# Side-chain edits in a minibinder against a bacterial GIY-YIG protein

We start with a 79-residue minibinder that lays two helices and a loop against its target, a bacterial GIY-YIG domain-containing protein. Every structure and outcome here is a computer model's view of the interface, and none is a laboratory measurement.

The target: MSYLVYILKCSDNSYYVGITNNVEKRVWEHNQGIVRGYTFKRKPVRLVYFQEFKDVNEAIAFEKQLKGWRRVKKEALINKNIDKLKKLTKGYNSHPSSSSG

The starting design: QELPPFNEEANDRMQARLGILMRLHERFGPRSPRIREVYRKRAAAFREFVQAGGSGPSISEEDERDLAEVIEEAKRLAQ

Along the binder's first helix, Glu8, Asn11 and Asp12 gather around the target's Arg46, while Met22 rests on its Lys25 and Trp28. From the second helix, Phe46, Val50 and Gln51 cover a target strand running from Leu47 to Phe50, and Arg47 pairs with the target's Glu24. Each mutant is made from the best design so far, the incumbent, and compared with it.

(1) D12L replaces a first-helix aspartate that forms a salt bridge with the target's Arg46. The edit probably leaves the binder gripping more tightly, according to the prediction, and we carry it forward. Leu12 finds no lasting partner, and the binder's Glu8 stops packing against Arg46, so the contacts don't explain the gain. Leucine may simply suit a helix better than aspartate does.

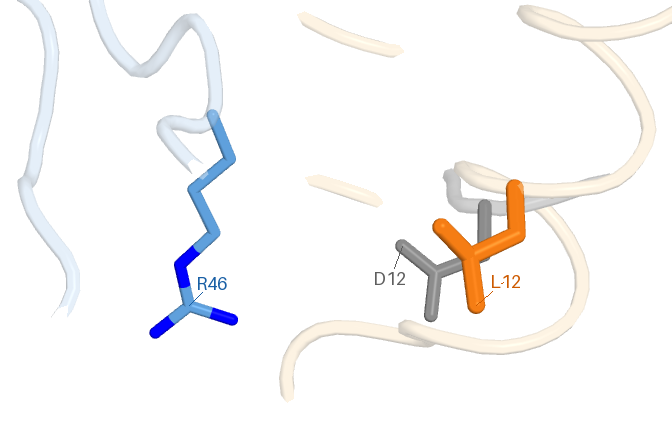
D12L beside the target's Arg46, with the old side chain gray, the new one orange and target residues blue. Dashes in these pictures mark polar contacts in a single prediction; the text follows the consensus of the predictions, so the two can differ.

(2) M22F puts an aromatic ring where a first-helix methionine lies against the target's Lys25 and Trp28. Binding-wise, the variant is predicted to be about unchanged, and the incumbent stays. Phe22 keeps the same partners, while contacts shift near the binder's N-terminus. Either hydrophobic side chain seems able to cover this patch.

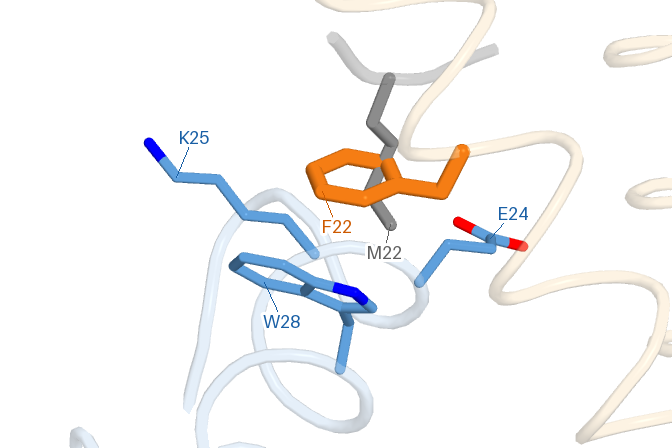
M22F with the target's Glu24, Lys25 and Trp28.

(3) Q15R/M22I also edits the first helix. Gln15 grazes the target's Val27, Asn31 and Val45, and Met22 covers its Lys25 and Trp28. The computed effect on binding is a large impairment, so we keep neither edit. The model cannot place this binder reliably. Arginine's charge or isoleucine's branching near the backbone could be responsible, but we can't separate them.

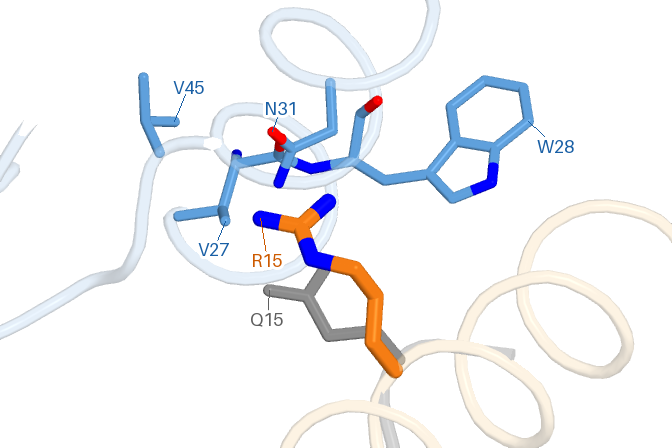
Q15R, overlaid on the incumbent's pose, with the target's Val27, Trp28, Asn31 and Val45.

(4) G19L/Y39N changes Gly19 in the first helix, which just reaches the target's Trp28, and Tyr39 in the second, which brushes its Asn22. In the model, the pair appears to compromise binding severely, and we drop it. No convincing complex emerges. Perhaps glycine leaves necessary room for the tryptophan, or tyrosine supports the binder's own fold.

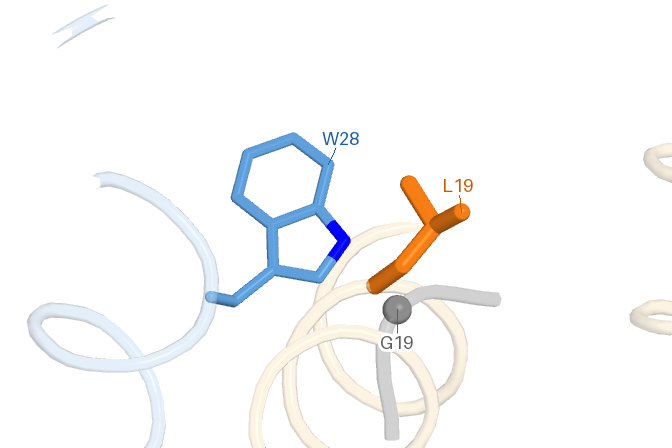
G19L, overlaid on the incumbent's pose, beside the target's Trp28.

(5) F6Y adds a hydroxyl to a ring in the binder's N-terminal loop, where it leans on the target's Arg46. With the incumbent as the baseline, the edit lowers predicted affinity, so Phe6 stays. Tyr6 leans on the same arginine, and its hydroxyl gains no hydrogen bond to the target. An unpaired polar group may be the cost in this arrangement.

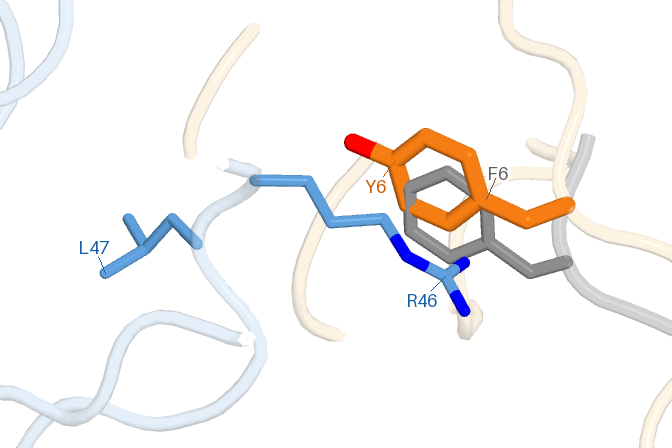
F6Y with the target's Arg46 and Leu47.

(6) R47M takes us to the second helix, where the binder's Arg47 forms a salt bridge with the target's Glu24 and lies against its Phe50. The edit is expected to leave the binder holding far less tightly, and we set it aside. Met47 touches the target's Val23 and Phe50, but the salt bridge is gone. Hydrophobic contact apparently cannot replace that charge pair.

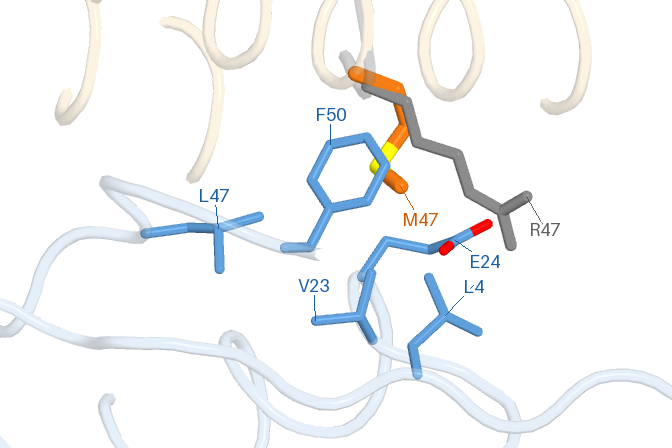
R47M among the target's Leu4, Val23, Glu24, Leu47 and Phe50.

(7) E8Y replaces a glutamate early in the first helix, which in the incumbent forms a salt bridge with the target's Arg46. In terms of modelled binding, the variant is essentially unchanged, and the incumbent stands. Tyr8 settles against the target's Lys9 and Val48, while the binder's Phe6 moves from Arg46 to the target's Val48 and Ile78. The new packing may roughly repay the lost salt bridge.

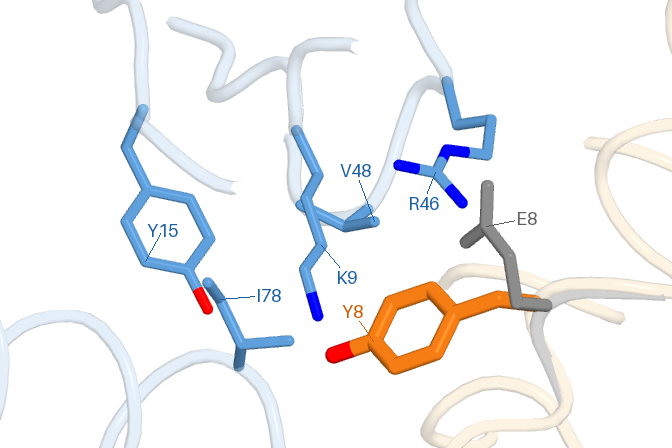
E8Y, with the earlier binder overlaid on the new pose, near the target's Lys9, Tyr15, Arg46, Val48 and Ile78.

(8) Y39T/R47M changes two second-helix residues: Tyr39, which skims the target's Asn22, and Arg47, the partner of its Glu24 and Phe50. The predicted effect on binding is a severe impairment, and both edits are dropped. The model finds no dependable placement. R47M was already very costly alone, so we learn little about threonine at position 39.

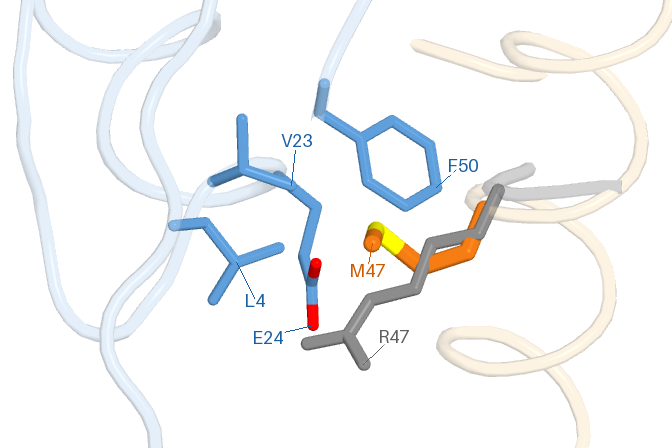
R47M, overlaid on the incumbent's pose, with the target's Leu4, Val23, Glu24 and Phe50.

(9) E8Y/M22F combines two edits we have seen separately, replacing the glutamate paired with the target's Arg46 and the methionine on its Lys25 and Trp28. By the prediction, the pair appears to boost binding greatly, and both join D12L in the incumbent. Tyr8 meets the target's Lys9 and Val48, and Phe22 spans its Glu24, Lys25 and Trp28. In the binder's loop, Phe6 shifts onto the target's Val48 and Ile78, and Leu3 moves from its Asn79 to Lys80. Neither edit helps alone, so the rings may together settle the helix in a way that neither manages separately.

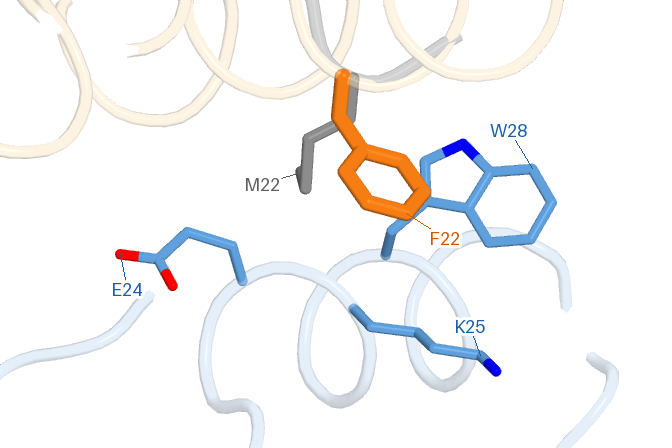
M22F, with the earlier binder overlaid on the new pose, beside the target's Glu24, Lys25 and Trp28.

(10) Q51N shortens a second-helix side chain that rests on the target's Phe50. Against the incumbent, it keeps computed affinity near baseline, and we retain glutamine. Asn51 still reaches Phe50, which suggests that the exact length of this amide matters little.

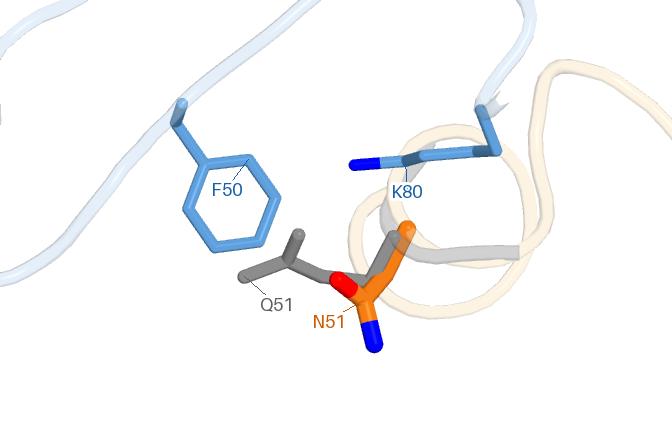
Q51N with the target's Phe50 and Lys80.

(11) F46N puts a small polar amide in place of the second-helix ring that sits on the target's Leu47. The prediction has this binder attaching far less tightly, so Phe46 stays. There is no trustworthy pose to inspect. Asparagine probably cannot cover the leucine as the ring does, and the binder's own packing may suffer too.

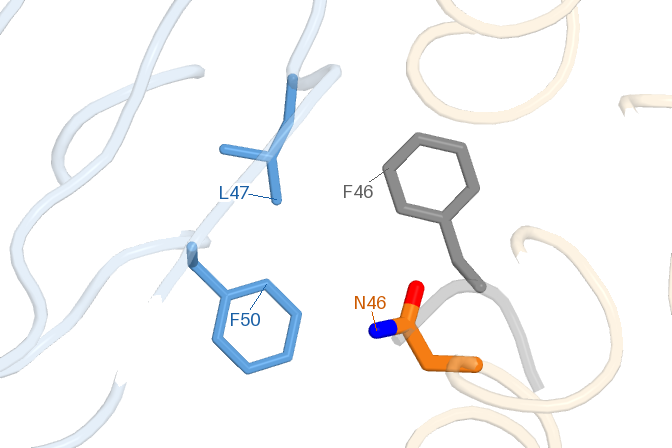
F46N, overlaid on the incumbent's pose, with the target's Leu47 and Phe50.

(12) F6Y/R47M edits the loop and the second helix. Phe6 now lies on the target's Val48 and Ile78, with a backbone hydrogen bond to its Asn79, and Arg47 still engages its Glu24 and Phe50. Binding-wise, the variant is predicted to be impaired, and the incumbent stays. Tyr6 keeps the ring's packing and hydrogen-bonds to the Val48 backbone. Met47 touches the target's Leu47 and Phe50, but Glu24 loses both its salt bridge and its contact with the binder's Ala43. Given mutant 6, the missing arginine is the likelier cause.

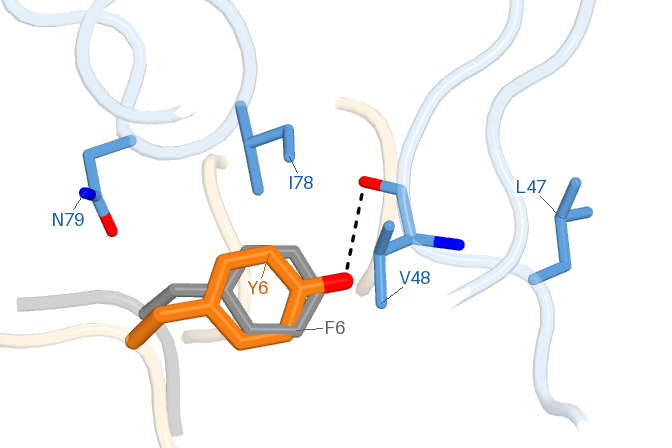
F6Y with the target's Leu47, Val48, Ile78 and Asn79.

(13) Q1A/Q15Y replaces two glutamines. Gln1, at the binder's tip, hardly reaches the target's Asp83. Gln15, in the first helix, now rests against the target's Val27 and Arg46 and hydrogen-bonds to its Leu47 backbone. The modelled effect on binding is a large impairment, and we keep neither. Ala1 has no regular partner, and Tyr15 retains the glutamine's contacts. The binder's Asn11 and Leu12 stop packing against Arg46, though its Arg23 reaches the target's Trp28. A bulky ring may be displacing the helix, but neither edit is tested alone.

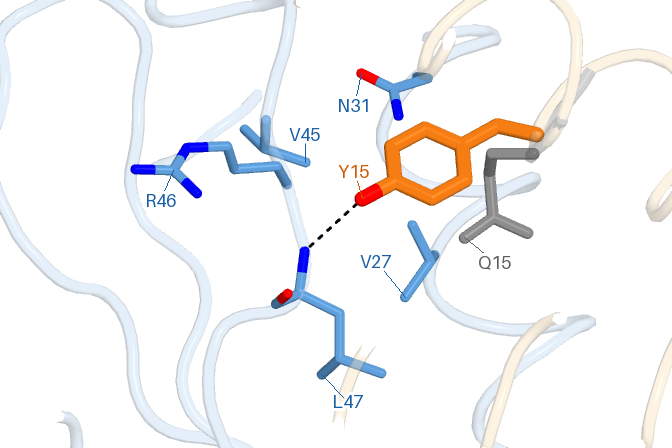
Q15Y, with the earlier binder overlaid on the new pose, among the target's Val27, Asn31, Val45, Arg46 and Leu47.

(14) L3R/R47A changes the loop leucine that touches the target's Lys80, along with the second-helix arginine that meets its Glu24 and Phe50. As computed, the pair appears to compromise binding heavily, and we discard it. The binder's position becomes uncertain. Losing the salt bridge fits the other mutants at position 47, though a positive charge beside Lys80 could add its own penalty.

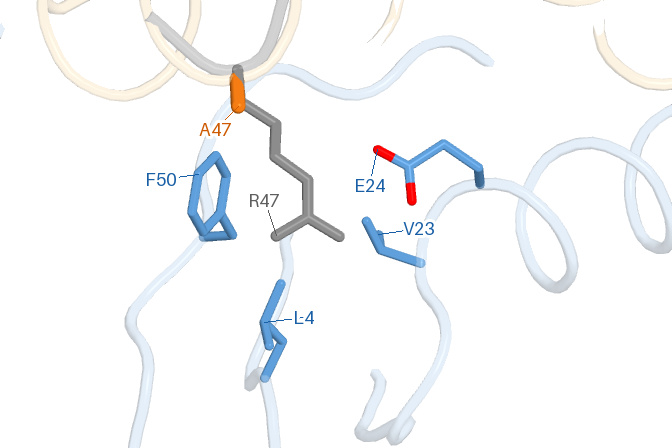
R47A, overlaid on the incumbent's pose, with the target's Leu4, Val23, Glu24 and Phe50.

(15) F6Y comes alone this time, with the loop's Phe6 lying on the target's Val48 and Ile78 and making a backbone hydrogen bond to its Asn79. Relative to the incumbent, the edit raises predicted affinity, and we carry it forward. Tyr6 preserves the packing and hydrogen-bonds to the Val48 backbone. Recall that in mutant 5 the ring sits against the target's Arg46. The shift that comes with E8Y/M22F seems to bring a partner within the hydroxyl's reach. This also points to R47M as the liability in mutant 12.

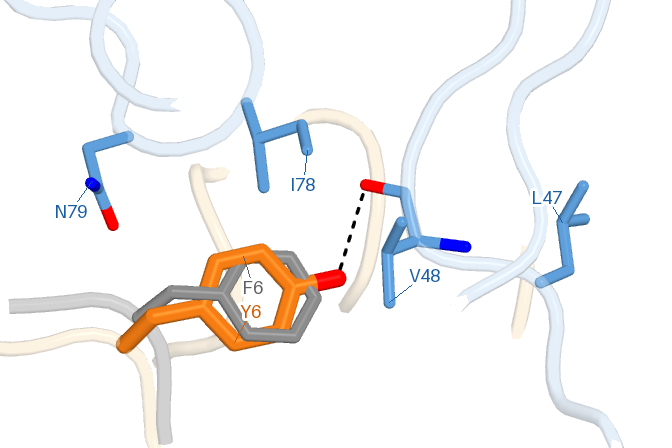
F6Y beside the target's Leu47, Val48, Ile78 and Asn79.

(16) Y6S keeps a hydroxyl in the loop but removes the ring that covers the target's Val48 and Ile78. The edit is predicted to leave the binder holding far less tightly, so Tyr6 stays. Ser6 makes no persistent contact, the binder's Tyr8 leaves the target's Lys9 and Val48 for Arg46, and its Phe22 loses the target's Glu24. The ring probably both positions the hydroxyl and helps seat the first helix.

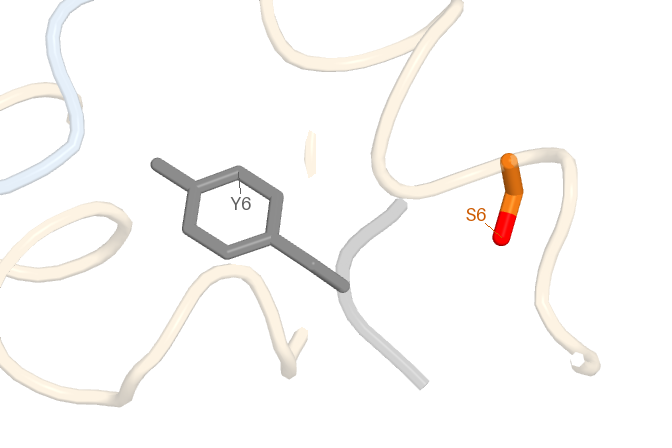
Y6S, with the earlier binder overlaid on the new pose.

The best design overall is mutant 15, which carries F6Y/E8Y/D12L/M22F. Its interface is modelled with confidence, and it is predicted to bind far better than the starting design.

Its sequence: QELPPYNYEANLRMQARLGILFRLHERFGPRSPRIREVYRKRAAAFREFVQAGGSGPSISEEDERDLAEVIEEAKRLAQ

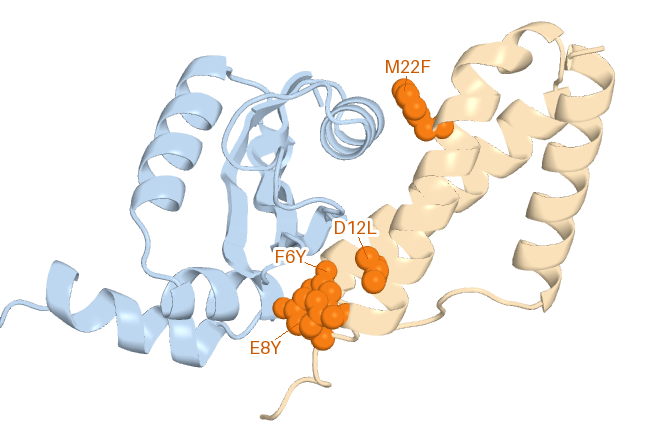
The whole final complex, with the target pale blue, the binder pale orange and the side chains that differ from the start as orange spheres.

So what does this target want? The predictions favor hydrophobic cover along its strand from Leu47 to Phe50, supplied by the binder's Tyr6, Tyr8, Phe46 and Val50, with hydrogen bonds to that strand's backbone from Tyr6, Asn11 and Gln15. They favor arginine at binder position 47, opposite the target's Glu24, and leucine over aspartate at position 12. Aromatic rings at positions 8 and 22 help as a pair, and tyrosine beats phenylalanine at position 6 once that pair is present. Position 51 accepts either amide.

The predictions argue against removing the charge at binder position 47, or trading the rings at 6 and 46 for small polar side chains. They also suggest caution with bulky residues at 15 and 19, although those are tested only alongside other edits.